The nanobody covers a surface of a Bacillus PqqD family protein where helices meet strands and loops, mixing nonpolar side chains with a number of acidic ones. All structures and binding outcomes here come from computation, not measurement.

Target sequence: MNITYVKKDSVVFTEVDGEAVLLDTKAGTYFGLDEMGSFVWRQIENKLNADEIIELVKDNYEIDSSQLDIIKNDIGSFLSKLEEKSLVYQGDQK

Starting nanobody: QVQLVESGGALVQPGGSLRLSCAASGFVPGLNTIRWYRQAPGKEREWVAAINFVRNVKTYEDSVKGRFTISRDDARNTVYLQMNSLKPEDTAVYYCAALLEKGFFIPVRPEDVKHWGQGTQVTVSS

The predicted pose of the binder on its target:
């Protein structure tokens, strides 16, 4: 099953001192993202599902074929962690 | 307990090249990312490039893409920044930082996981 995650309205993507940050304006919490995390977040904002996000990461980064499974797992774990932190929710399945 | 020492900064003419080194010593469990930052006089520190050791992924700030290359030597625990086609705008103190990146999350507060070296000066001037 391929899940589309939806950002919560209270979550803002911004920069603080050159660092990419997700800020939850209702909870008053924030989380720093590395460049790949920022790239994935932008695809969530564009409403891509997990498989589409993985394909775009493959297209935009030089990834050794031996590392592809690690990156797929990391993306999946990241999406789950965003939900655990209440920054996104699962959208309707289609 | 990680210690980072930057070296290789110099005065160079526009169009020239330099290679910076970031030598890491000490043991840090879970250390998986080295980032280069730079700070020009009167400006805030800005991110330049990063290498993640687990995914073997390299990323670059837009203004340096195609000119700068980050690489590593695992045997010497050293990360390099090869800087080509240098411009006066690249003049800055360059710092490396070690990050305990966890699943694309990085610490925003520096005290626990981000460690800075003392920096190396790069000056691009005719």

Residues are numbered sequentially along each chain, not by an antibody scheme. Each mutant is compared with the parent sequence, meaning the best design so far.

The T59K mutant is predicted to bind far less strongly. In the parent sequence, T59 of CDR2 rests against the target's E35 and Y61. Lysine might seem to suit the glutamate, but the mutant has no reliable pose, perhaps because the site needs a compact side chain. T59 stays.

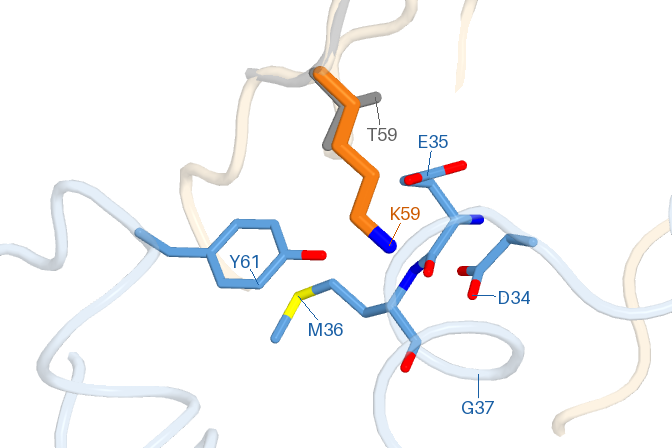
T59K laid onto the parent pose, with the old side chain gray, the new one orange and target residues, including E35 and Y61, blue. These views use one predicted model apiece and draw its polar contacts as dashes; the text counts only contacts that most of the models share.

Due to N56S, the predicted interaction is undermined. N56 in CDR2 only grazes the target's Q67, and the serine mutant cannot be placed with confidence. So light a contact does not explain the loss. N56 is kept.

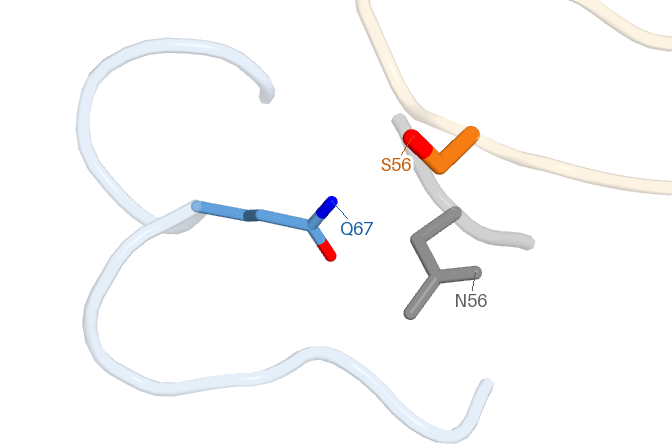
N56S beside target Q67.

Seemingly, the F104S mutant's computed affinity is lower than that of the parent sequence. F104 in CDR3 lies among target D34, M36, G37, D74, I75 and F78, and forms a backbone hydrogen bond with D34. The mutant's pose is uncertain, but a small, polar serine presumably leaves this largely nonpolar pocket unfilled. F104 stays.

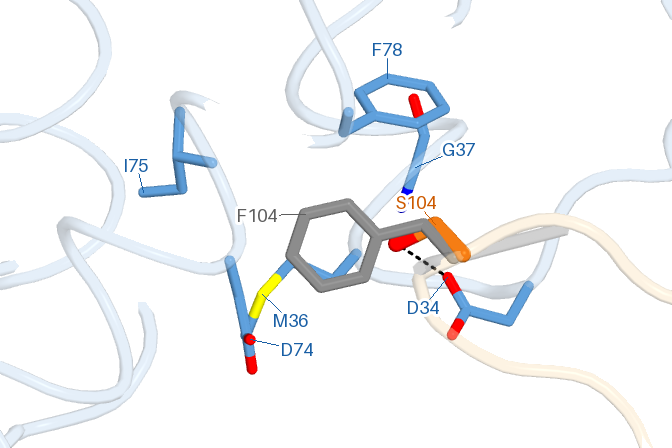
F104S among target D34, M36, G37, D74, I75 and F78.

The G103Q mutant is expected to bind far less strongly. G103 in CDR3 just brushes the target's F78, and with glutamine no dependable pose emerges. Glycine, which is retained, may allow a backbone turn or close approach that a side chain hinders.

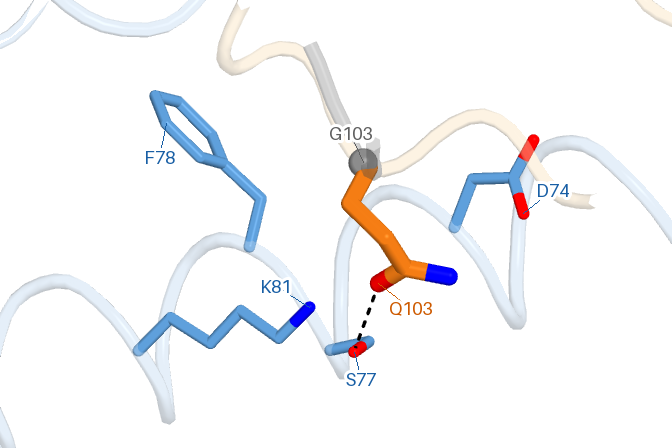
G103Q near target D74, S77, F78 and K81.

With G103Y, the modelled interaction is also undermined, and the light touch on target F78 again gives way to an uncertain pose. The larger tyrosine costs less than glutamine, so bulk alone is an unlikely cause. A need for glycine's flexibility would fit both results, and G103 stays.

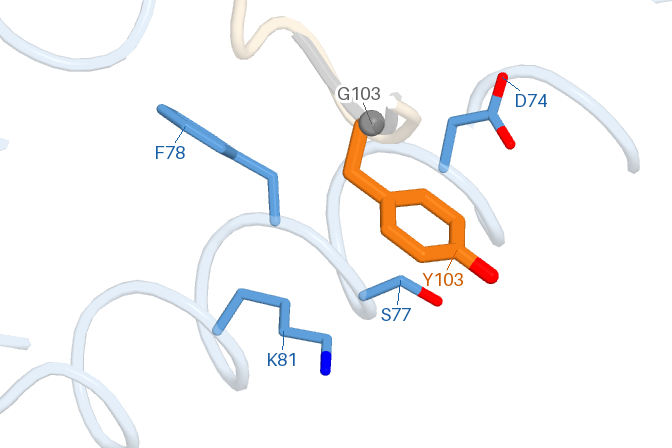
G103Y near target D74, S77, F78 and K81.

The I106M mutant's predicted affinity is lower than the parent's. I106 in CDR3 lies along target G32, L33 and D34, its backbone hydrogen-bonded to that of G32. Methionine yields no trustworthy pose. Isoleucine branches next to the backbone and favors an extended chain, which may support this pairing. It is kept.

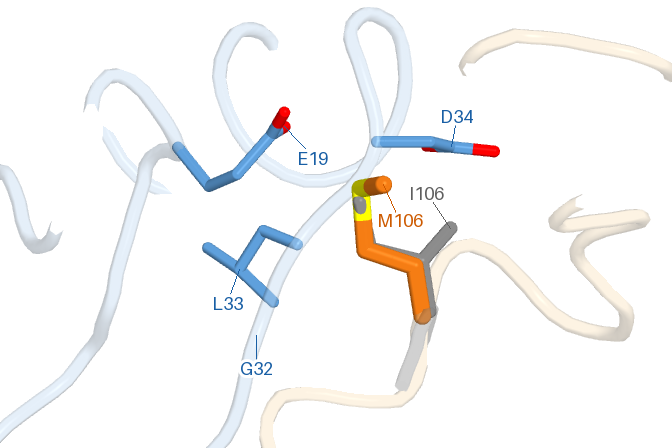
I106M beside target E19, G32, L33 and D34.

The R55Y mutant is predicted to bind more strongly. R55 in CDR2 forms salt bridges with target D34 and D74 and touches I71. Tyrosine instead hydrogen-bonds to D74 and settles against the target's M36, V57, Y61 and I63, suggesting that covering this nonpolar patch outweighs the charge pairs. The pose also shifts: binder W47 moves from target E35 to E19, binder V57 moves from target M36 to E35, and binder Y37 loses its hydrogen bond to E19. R55Y enters the parent sequence.

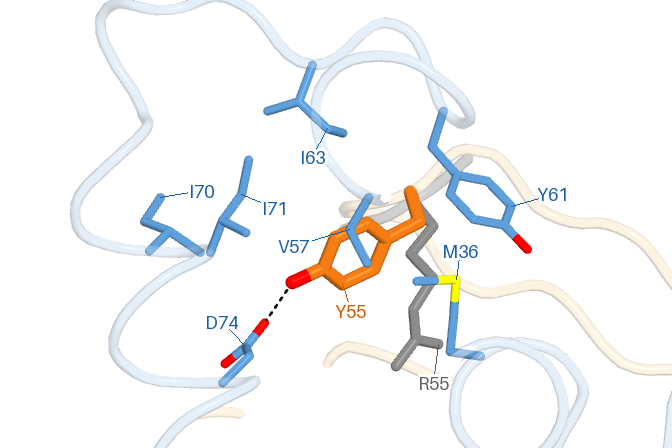
R55Y, with the old binder laid onto the new pose, among target M36, V57, Y61, I63 and D74.

After G30S, the computed interaction is essentially undisturbed. Neither glycine nor serine at this CDR1 position keeps a steady contact with the target, which probably accounts for the tolerance. The replacement is not carried forward.

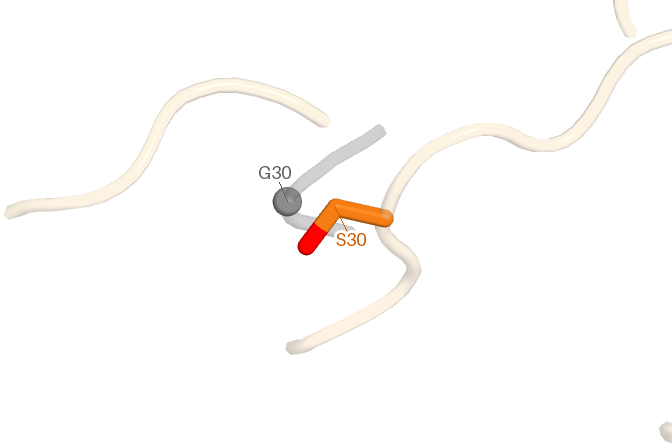
G30S, with the old binder laid onto the new pose and no target residue near enough to draw.

Compared with the parent sequence, I106L has a far lower predicted affinity. Leucine keeps the backbone bond to target G32 and the contacts with G32, L33 and D34, but no longer reaches E19. Elsewhere, binder K65 loses a salt bridge with target D17. Moving the branch away from the backbone may unsettle the loop, though the contacts hardly explain so large a drop. I106 stays.

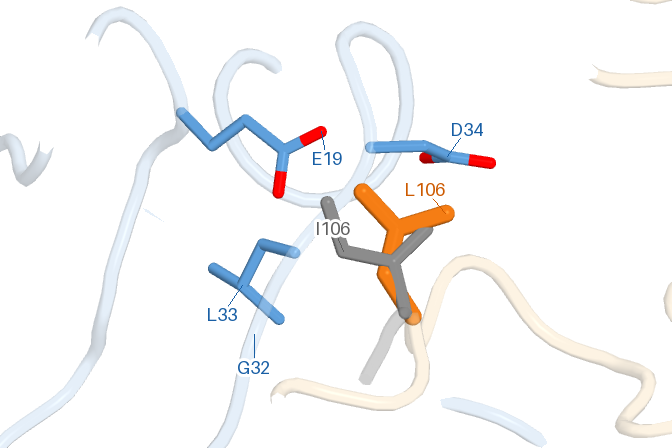
I106L beside target E19, G32, L33 and D34.

The F105L mutant is expected to bind less strongly. F105 in CDR3 spans from target F31 and L33 to the helix bearing F78, K81, L82 and K85. Leucine holds only F78, K81 and K85, so it appears too small to fill the groove as the ring does. F105 is retained.

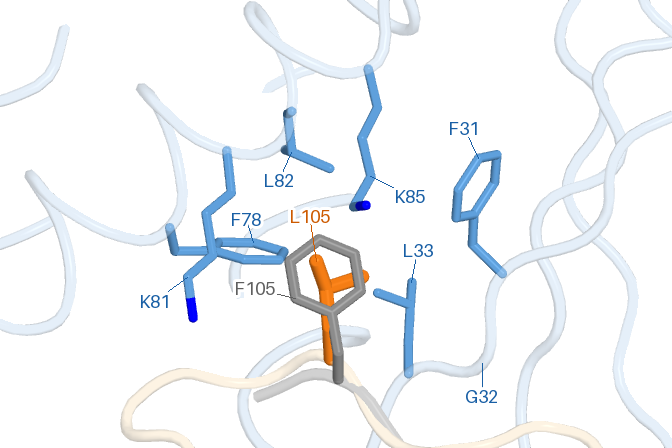
F105L among target F31, L33, F78, K81, L82 and K85.

Due to V57A, the modelled interaction is weakened. The binder's V57, in CDR2, leans on target E35 and Y61, whereas alanine meets E35 and M36. Losing the contact with the Y61 ring may be the cost, though the bridge from binder K65 to target D17 also disappears. Valine stays.

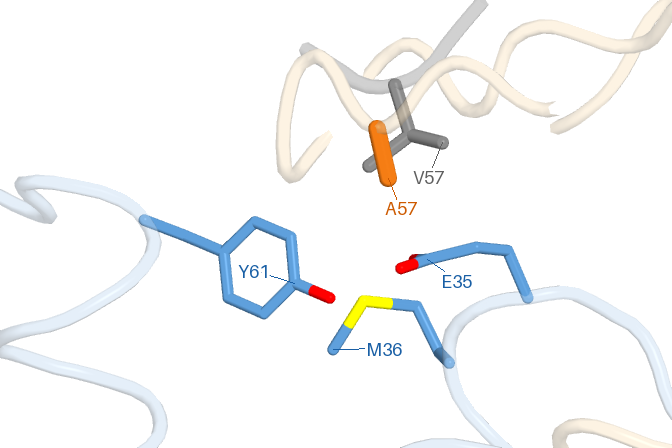
Binder V57A near target E35, M36 and Y61.

Seemingly, the V113Y mutant's computed affinity is higher than the parent's. V113 in CDR3 has no lasting target contact, and tyrosine only skims the target's E19. The benefit may be indirect: the binder's framework Y37 again lies against E19 and hydrogen-bonds to it, and binder D62 no longer sits near the like charge of target D17. V113Y joins R55Y in the parent sequence.

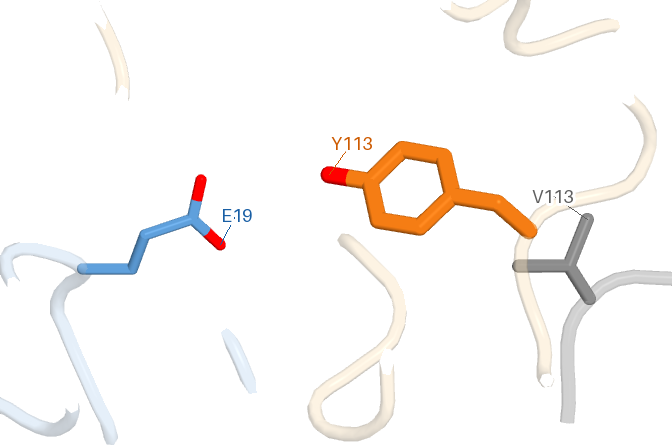
V113Y beside target E19.

The I106A mutant is predicted to bind less strongly. Alanine preserves the backbone bond to target G32 and still touches L33 and D34, but loses the packing against G32. Binder K102 also loses its salt bridge with target D74. Like methionine and leucine, alanine lacks isoleucine's branch near the backbone, a plausible common cause. I106 stays.

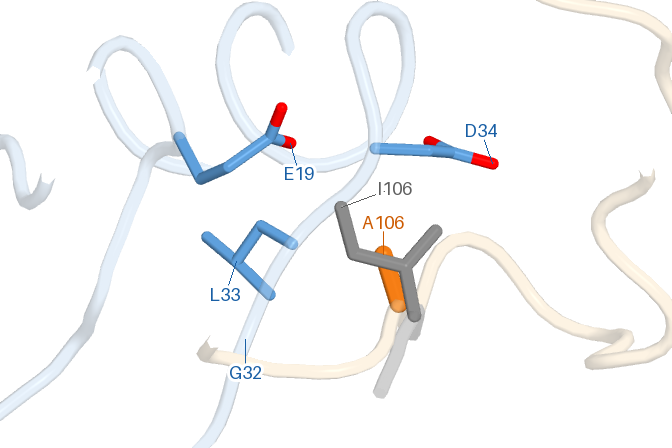
I106A beside target E19, G32, L33 and D34.

Due to K102R, the predicted interaction is reinforced. At this CDR3 position both residues form a salt bridge with target D74, and with arginine, binder I106 regains contact with target E19. Arginine's broad guanidinium group may engage the carboxylate better, although the contacts change little. K102R is carried forward.

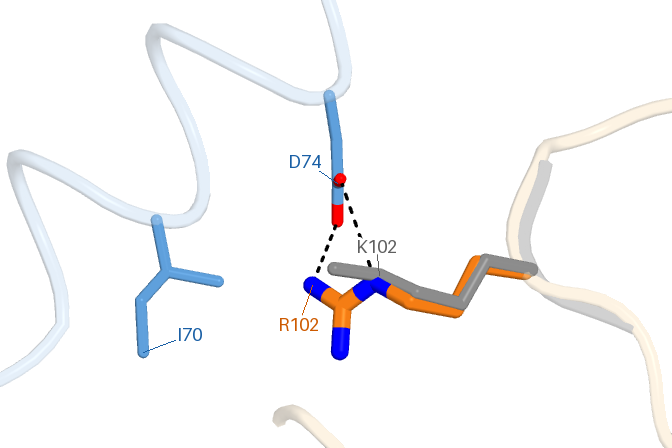
K102R near target I70 and D74.

The Y113H mutant's modelled affinity is lower than that of the parent sequence. Histidine gives up tyrosine's faint contact with target E19, and binder W47 loses touch with E19 too. The larger ring may help arrange the binder around this glutamate. Y113 is kept.

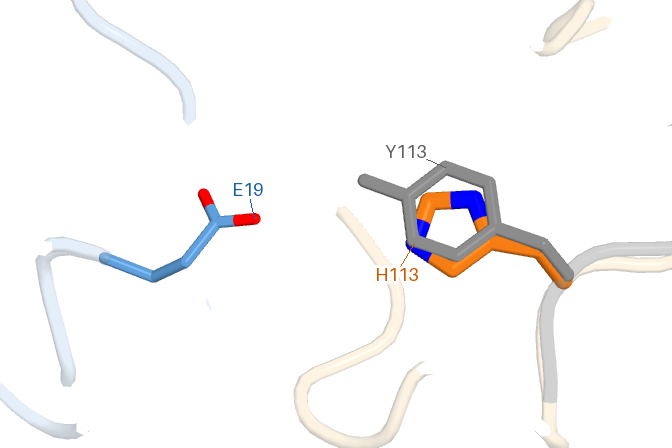
Y113H beside target E19.

The F104M mutant is expected to bind about as strongly as the parent. Methionine reproduces the backbone bond to target D34 and the contacts with D34, M36, G37, D74, I75 and F78. Taken with the serine result, this suggests the pocket needs nonpolar bulk but not necessarily a ring. The parent sequence keeps F104.

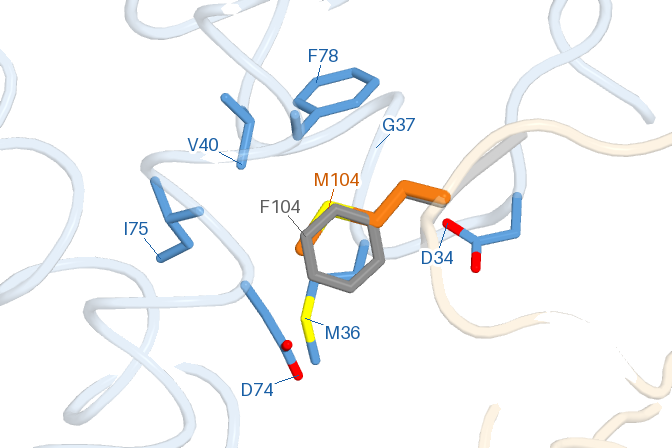
F104M among target D34, M36, G37, V40, D74, I75 and F78.

With V57W, the computed interaction is undermined. Tryptophan keeps valine's contacts with target M36 and Y61 and extends to I63 and I71, but binder Y55 loses M36 and I63. The large ring apparently competes with its neighbor for the same patch. Valine stays.

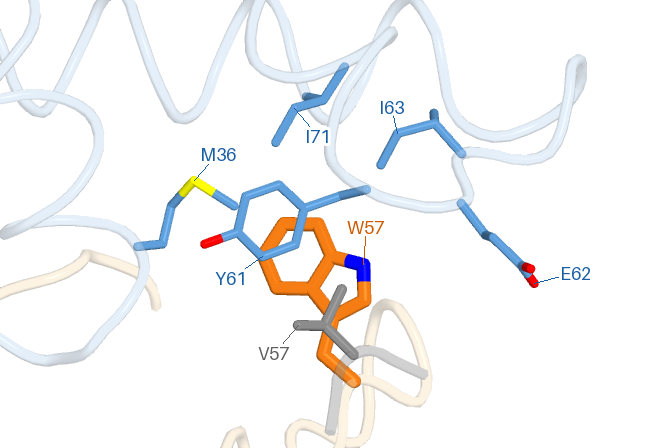
Binder V57W among target M36, Y61, I63 and I71.

The T33A mutant's predicted affinity is about the same as the parent's. This CDR1 position makes no consistent target contact as threonine or alanine, so there is probably little to lose or gain. T33 is retained.

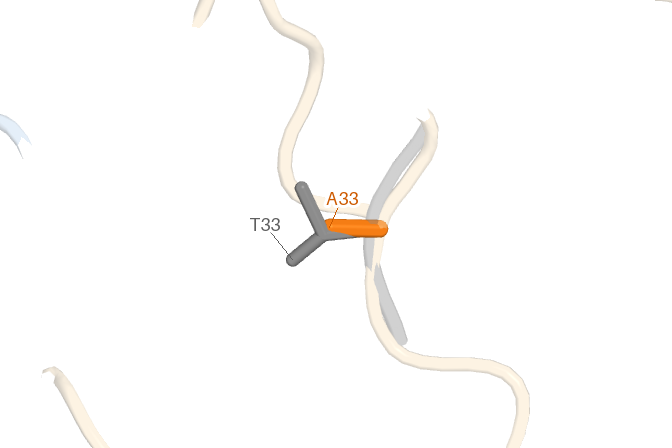
T33A, with no target residue near enough to draw.

The best design overall carries R55Y, K102R and V113Y. It is predicted to bind far better than the starting nanobody, and its interface is modelled with confidence.

Final sequence: QVQLVESGGALVQPGGSLRLSCAASGFVPGLNTIRWYRQAPGKEREWVAAINFVYNVKTYEDSVKGRFTISRDDARNTVYLQMNSLKPEDTAVYYCAALLERGFFIPVRPEDYKHWGQGTQVTVSS

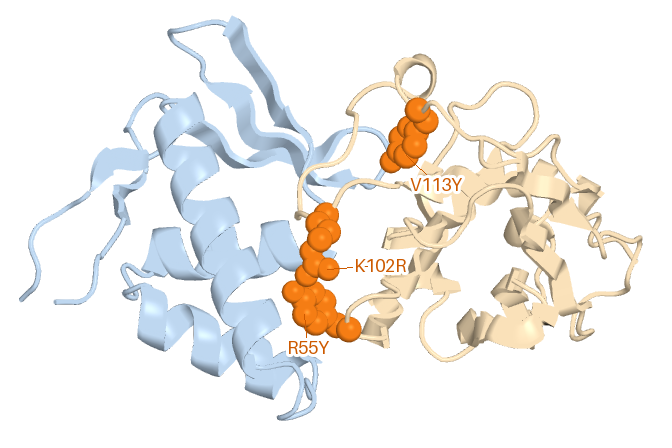
The whole final complex, with the target pale blue, the binder pale orange and the side chains that differ from the start as orange spheres.

Against this target, the predictions favor a CDR3 that pairs its backbone with target G32 and D34 and fills the nonpolar surface around F78. On the binder, that means phenylalanine or methionine at 104, phenylalanine at 105 and isoleucine at 106, preceded by glycine at 103 and an arginine at 102 that bridges to target D74. In CDR2 they favor tyrosine at 55, covering target M36 and I63 while hydrogen-bonding to D74, along with asparagine at 56, a medium-sized valine at 57 and a compact threonine at 59. Target E19 is met by binder R35, Y37 and W47, with tyrosine preferred nearby at 113.

The replacements to avoid on the binder are lysine at 59, serine at 56 or 104, large side chains at 103, a smaller one at 105, reshaping at 106, and shrinking or greatly enlarging 57. The small changes tried at CDR1 positions 30 and 33 make little predicted difference.